User: A methionine on one strand of this target is touched by both a helix and a strand of my 75-residue minibinder. The target is the DNA N-6-adenine-methyltransferase from Jesfedecavirus, or possibly one domain of it.

Target sequence: MNSNDEWYTPEFIMDKVRRVLGEIDLDPASNPTANTIVRAKTYYTKEQNGLNYPWLGKVWCNPPYSAALIKKFTKYFAEEYKRGVMTEGIMLTNSGTDTQWNIALQGGVQAYTNGRISFLQPDLTPKGKGSRGQCFTYFGPNPELFIKVFTEDNFCWVPNLVLMRGK

Starting binder: SLLDELREILRRNPHTLEGNVALARMTKEDVEELKAVLDRMAAAGAPDFEAYIVPDPGDPNFYHVRLEAEGLDEQ

Modelled complex:
């Protein structure tokens, strides 16, 4: 996804994303193969460069992995929400709480995977687990729904979450 | 009633209620009161409830709350 030819987000994750966002309006860092799984109404390719366009509506983004590009994409993600152009969004990054690009995401609710995700290869078969955990950052009006969906079955943990339950 | 205490806390804070599920943005003080009520509900064994409470990343004096409680929408 962020390296459009190498790593694709598995369907079960996109199912969680769609439970939170509903229909996805935009994937700004995508390709035709990726969109068979993501099913965004609009997507931009590497060649188009999603940073050249407004991120209108409900956005899913797995940004390019280079240090220079992830910094720009994370900043743009936060800015488009602040401007009100993006009404709701989920961005996937590696777990990088001490990185400069994570500063842009600190205004969102972040959920960290309880392990490593097995992303898909270009032929849509599993690649095996990577060397890093992943982080999902949410901006939008439904942070509580995001937390519920992403913490189900211990998929993610959320810093400072208090869960109270009777029966 | 314990449900009436929950409803009063919700009334003091911006929220939505759909069915038995409330989504609220609460002050820190009201979250502590909410926790106390929920502890008493757990000790009493009813009504059934589930609550998710997480700090607002933009303002440390507020929390996002998802509260589901049996009977919450019945007044």
């Amino acid at each position: 996804m962020n390296s459009n030819d190498e790593w694709y987000t598995p369907e079960f994750i996109m199912d969680k994303v769609r439970r939170v966002l509903g229909e996805i309006d935009l994937d700004p860092a995508s390709n035709p193969t990726a969109n068979t799984i993501v099913r965004a109404k609009t997507y931009y390719t590497k060649e188009q460069n999603g940073l050249n366009y407004p991120w209108l509506g409900k956005v899913w983004c797995n940004p390019p992995y280079s240090a220079a590009l992830i910094k720009k994409f994370t900043k743009y993600f936060a800015e488009e929400y602040k401007r009100g152009v993006m009404t709701e969004g989920i961005m996937l990054t590696n777990s990088g709480t001490d990185t400069q690009w994570n500063i842009a995401l600190q205004g969102g609710v972040q959920a960290y995977t309880n392990g490593r995700i097995s992303f898909l290869q270009p032929d849509l078969t599993p690649k095996g687990k990577g060397s890093r955990g992943q982080c999902f950052t949410y901006f939008g009006p439904n942070p509580e729904l995001f937390i519920k969906v992403f913490t189900e079955d211990n998929f993610c943990w959320v810093p400072n979450l208090v869960l109270m339950r009777g029966k | 009633s314990l449900l009436d205490e929950l409803r009063e806390i919700l009334r003091r804070n911006p929220h939505t209620l759909e069915g038995n599920v409330a989504l609220a943005r609460m002050t820190k003080e009201d979250v502590e009161e909410l926790k106390a009520v929920l502890d008493r509900m757990a000790a009493a064994g009813a009504p059934d409830f589930e609550a998710y409470i997480v700090p607002d990343p933009g303002d440390p004096n507020f929390y996002h709350v998802r509260l589901e409680a049996e009977g919450l929408d019945e007044q």

How do they meet?

Reply: All structures and binding effects here are inferred by computation, not observed. That methionine is the target's M164. The binder's third strand makes backbone hydrogen bonds to it and to the target's V162 and G166, while the fourth strand meets a target helix. Every residue I number above 100 is the target's, and the rest are the binder's.

User: Each trial builds on the current lead, initially the starting binder. Give me a call on F49Q: keep, cut, or indifferent?

Reply: Cut; predicted binding worsens. F49, in the third strand, rests against M164, R165 and G166 and makes a backbone hydrogen bond to G166. The glutamine variant has no reliable placement, so I can only infer that a polar amide replaces the ring's packing poorly.

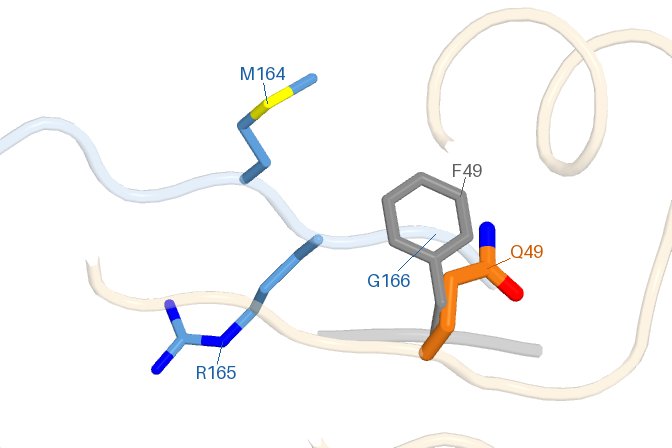
F49Q beside target M164, R165 and G166, with the old side chain gray, the new one orange and target residues blue. The close-ups each come from a single predicted structure, whose polar contacts are dashed; the text goes by what most predictions agree on, which may be fewer bonds.

User: Is A51I likely to strengthen binding?

Reply: No, it is predicted to weaken it. A51, also in the third strand, hydrogen-bonds to M164 backbone to backbone. With isoleucine the binding arrangement is uncertain. Its extra bulk may hinder the close approach of the strands.

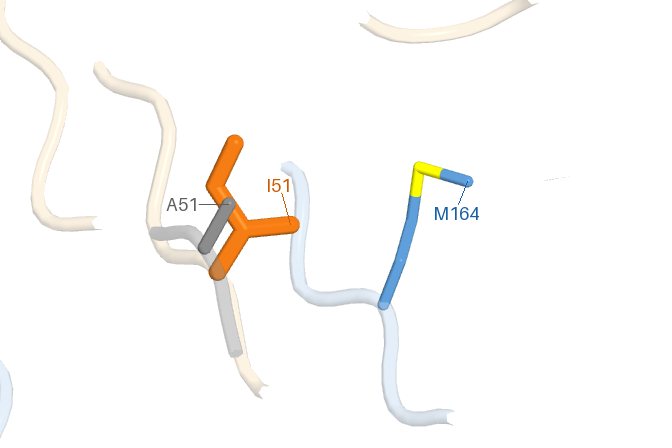
A51I beside target M164.

User: Verdict on I53E?

Reply: Strongly detrimental in the predictions. I53 continues the strand pairing through a backbone hydrogen bond to V162, and the variant cannot be placed with confidence. Glutamate has the same backbone groups, so its charge or its weaker preference for strands may be responsible.

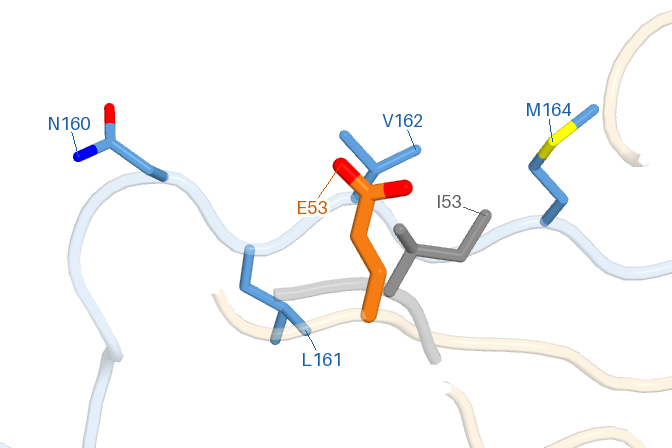
I53E laid onto the current lead's pose, with target N160, L161, V162 and M164.

User: Would E50Y be a gain or a loss for binding to the target?

Reply: A predicted loss. E50, in the third strand, lies against R165 and forms a salt bridge with it. The tyrosine variant yields no dependable complex. A rigid ring may fit here less easily than a flexible, charged chain.

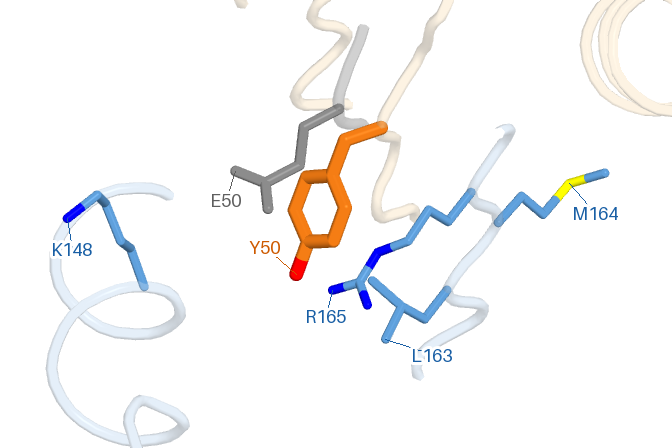
E50Y with target K148, L163, M164 and R165.

User: How would P57G change the binder's engagement with the target?

Reply: It weakens the modelled engagement. P57 sits in the loop after the third strand, against G107, G108 and V109. With glycine, the binder's position is unresolved. Removing the ring plausibly costs both packing surface and loop stiffness.

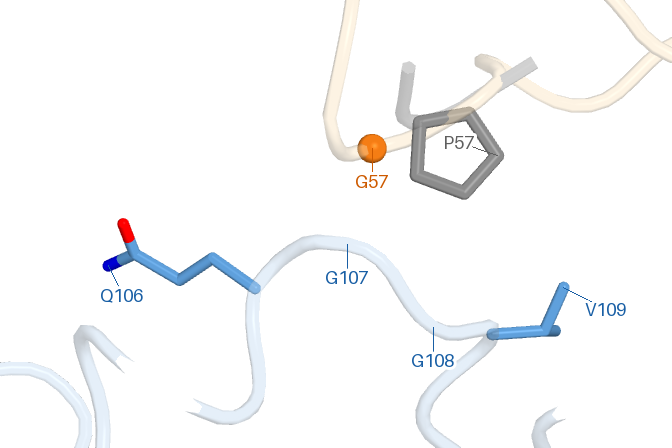
P57G with target Q106, G107, G108 and V109.

User: Suppose E50R were present. Would this become a poorer binder of the target?

Reply: No, it is predicted to be about as good, and the current lead stays. Arginine gives up the salt bridge and packing with R165 and puts a positive charge near it. The binder's P57 also loses contact with V109. These contacts don't explain the level result, but it suggests that the salt bridge is dispensable.

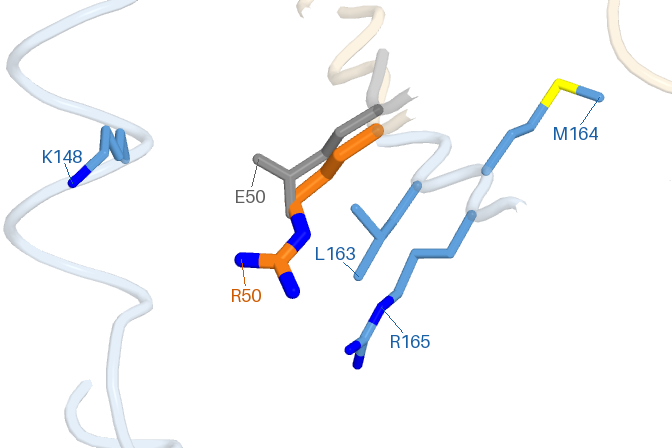
E50R with target K148, L163, M164 and R165.

User: Your call on A51Y: keep, cut, or indifferent?

Reply: Cut; computed binding worsens sharply. Where alanine pairs with the backbone of M164, tyrosine leaves no trustworthy arrangement. It is larger than isoleucine and fares worse, consistent with limited room.

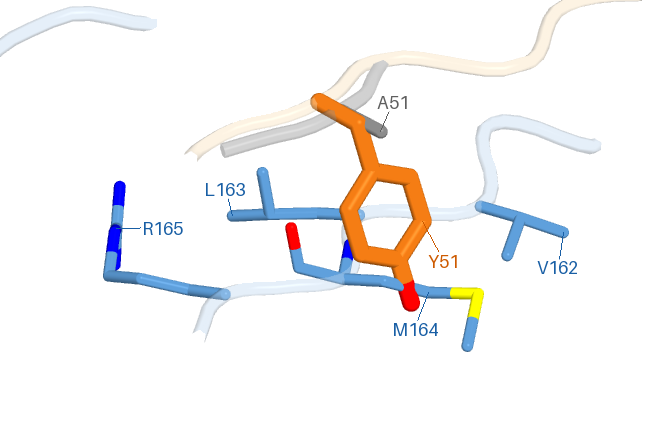
A51Y laid onto the current lead's pose, with target V162 through R165.

User: Is F49E likely to strengthen binding?

Reply: No, it is expected to weaken it greatly. Phenylalanine covers M164 through G166, while the glutamate variant has no clear placement. Both polar replacements do poorly, suggesting that this spot needs nonpolar surface and tolerates a negative charge even less than an amide.

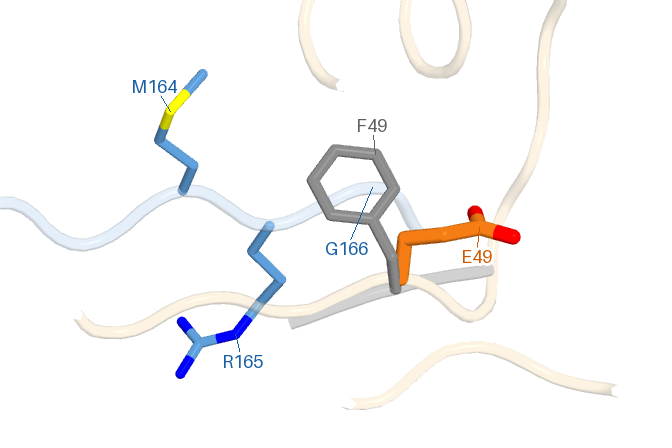
F49E laid onto the current lead's pose, with target M164, R165 and G166.

User: Verdict on D39Y?

Reply: Detrimental, as modelled. D39, in the binder's second helix, only grazes M164, and the tyrosine variant cannot be positioned reliably. So faint a contact doesn't explain the loss.

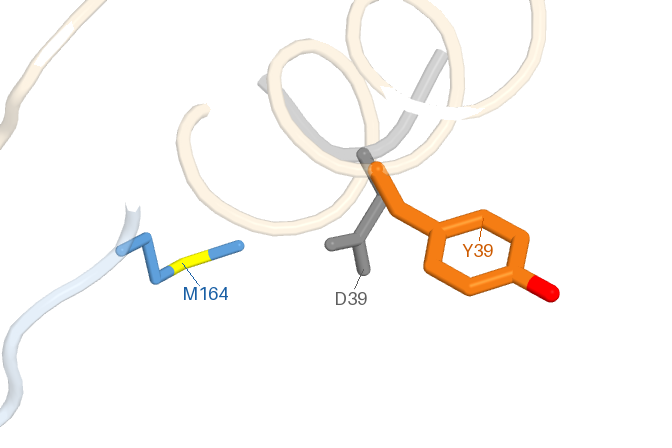
D39Y beside target M164.

User: Would P55H be a gain or a loss?

Reply: A loss in predicted binding. P55 lies late in the third strand, against N160. With histidine the complex is uncertain. Proline restricts the backbone and may help shape the approach to the following loop.

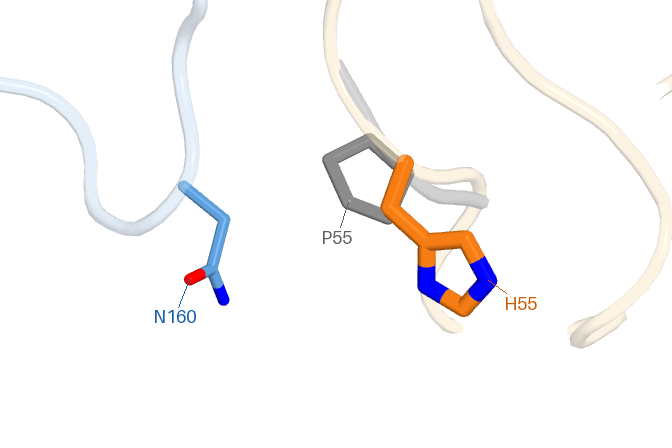
P55H beside target N160.

User: How would A51T change engagement with the target?

Reply: It leaves predicted engagement about unchanged, so it isn't carried forward. Threonine keeps the backbone hydrogen bond to M164, and the binder's I53 gains packing against V162. The position apparently accepts a modest increase in size, short of isoleucine or tyrosine.

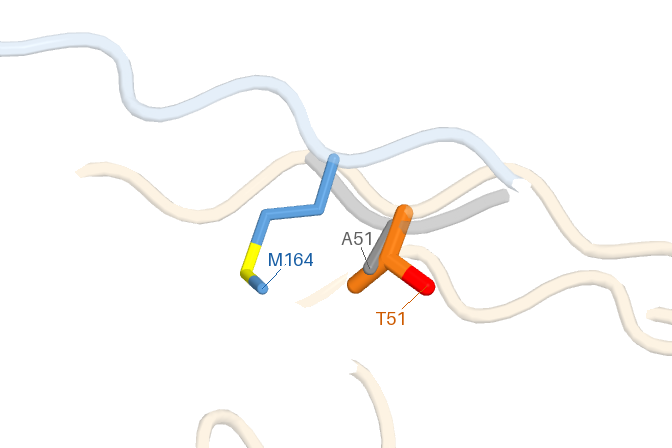
A51T beside target M164.

User: Suppose R66P were present. Would the binder be poorer for it?

Reply: Yes, far poorer by prediction. R66, in the fourth strand, leans on E144 and K148 of the target helix. The proline variant has no convincing placement. Proline lacks a backbone amide hydrogen and may disrupt the binder's own sheet.

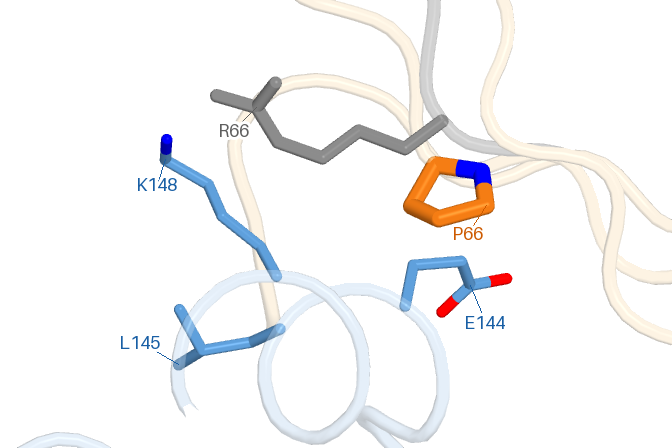
R66P laid onto the current lead's pose, with target E144, L145 and K148.

User: Give me a call on R66W: keep, cut, or indifferent?

Reply: Keep; predicted binding improves, and this becomes the current lead. Tryptophan packs against E144 and K148 as arginine does, without placing a positive charge beside K148. Relief of that repulsion may help, as may a broad ring against the carbon portions of both side chains. Unlike proline, tryptophan also suits a strand.

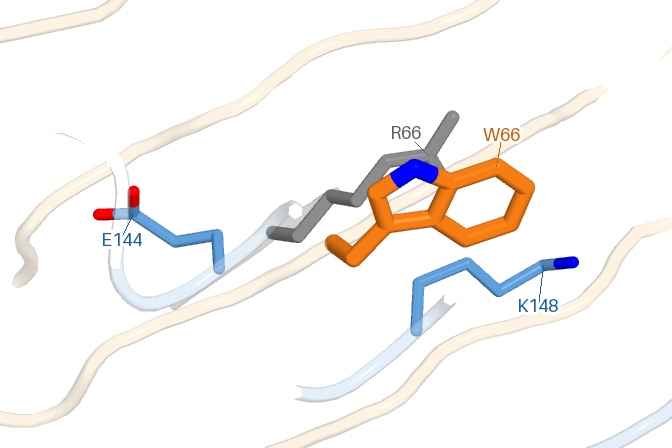
R66W with target E144 and K148.

User: Is adding P47A likely to strengthen binding?

Reply: No, it is predicted to be neutral, and the current lead keeps its proline. P47, in the loop before the third strand, has no consistent target contact. Alanine merely brushes G166 and K167, probably too lightly to matter.

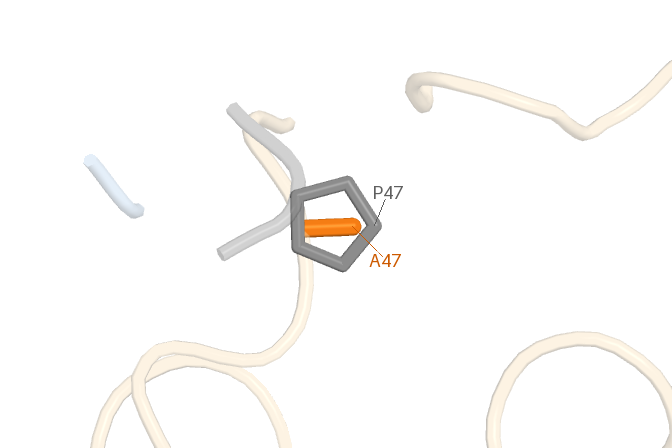
P47A, with no target residue close enough to be drawn.

User: Verdict on Y52L?

Reply: Highly beneficial in the predictions, so it joins R66W in the current lead. In the middle of the third strand, leucine touches the same residues as tyrosine: I147, K148, L161 and L163. The binder's E50 gains a salt bridge to K148 and trades packing against R165 for L163, while keeping its R165 salt bridge. Leucine may fit this largely nonpolar patch better and leave E50 room to shift.

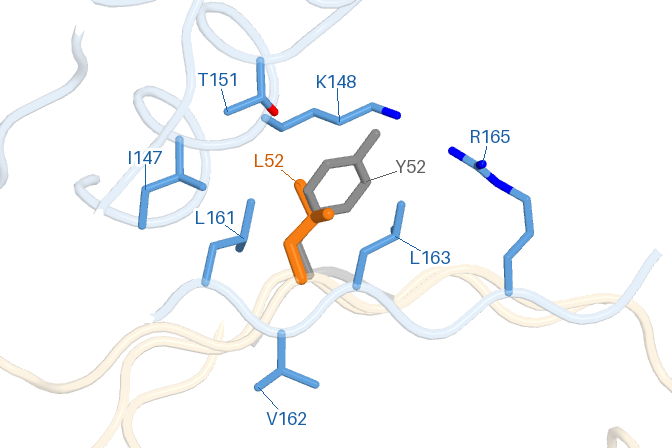
Y52L with target residues including I147, K148, L161, L163 and R165.

User: On this current lead, would P57G be a gain or a loss?

Reply: A large predicted loss, so proline stays. Its packing against G107, G108 and V109 gives way to a glancing contact with Q106. The binder's L52 also loses I147, and its V54 loses V158. This suggests that the proline helps seat the neighbouring strand as well as its own loop.

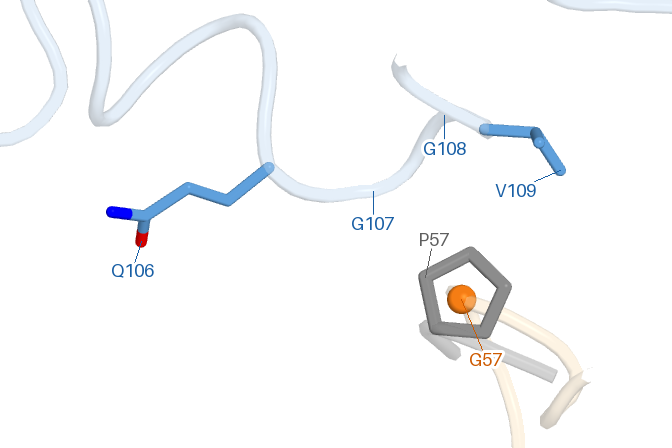
P57G beside target Q106 through V109.

User: How would I53Y change engagement with the target?

Reply: It greatly weakens computed engagement. Isoleucine pairs with the backbone of V162, whereas the tyrosine variant cannot be placed dependably. Since glutamate also does badly, isoleucine's compact, nonpolar shape may be what supports the strand, though the contacts don't establish that.

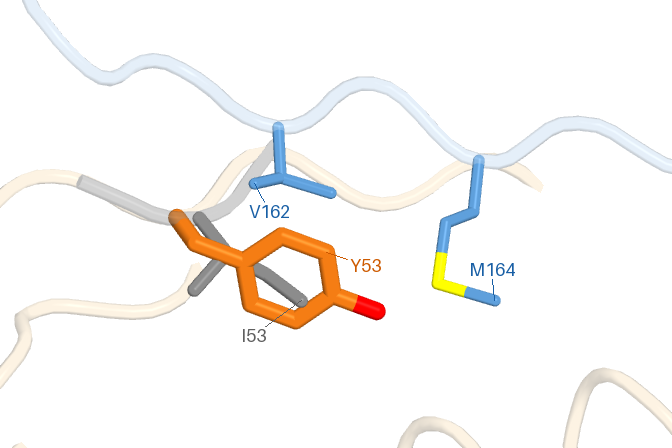
I53Y laid onto the current lead's pose, with target V162 and M164.

User: Which design comes out best overall?

Reply: The one carrying the mutations Y52L and R66W. It is predicted to bind far better than the starting binder, with a confidently modelled interface.

Final binder: SLLDELREILRRNPHTLEGNVALARMTKEDVEELKAVLDRMAAAGAPDFEALIVPDPGDPNFYHVWLEAEGLDEQ

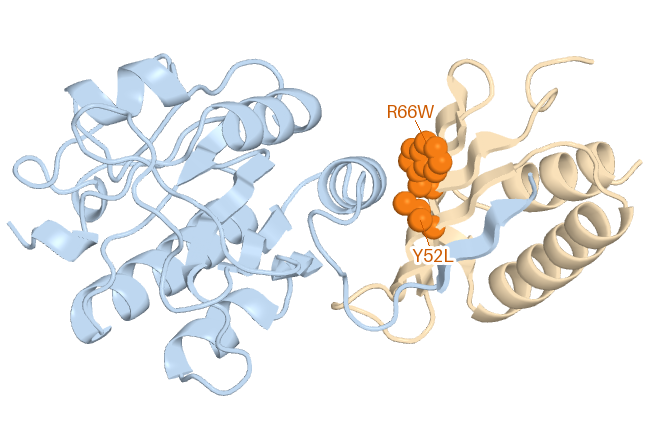
The final complex, with the target pale blue, the binder pale orange and the changed side chains, L52 and W66, as orange spheres.

User: What does this target want from a binder?

Reply: The predictions favor a strand that pairs through binder positions 49, 51 and 53 with the backbone of the target's G166, M164 and V162. Among the residues tried, they prefer phenylalanine at 49, a small side chain such as alanine or threonine at 51, and isoleucine at 53. They favor leucine at 52 for the nonpolar patch between the target's strand and helix, tryptophan at 66 against E144 and K148, and prolines at 55 and 57. Position 50 accepts glutamate or arginine in the starting binder, but arginine is untested alongside L52. The binder's L23, K35, L38, D48, V54 and H64 also make contacts, though no trial probes them.

The predictions argue against glutamine or glutamate at 49, bulk at 51, glutamate or tyrosine at 53, tyrosine at 39 or 50, histidine at 55, glycine at 57 and proline at 66.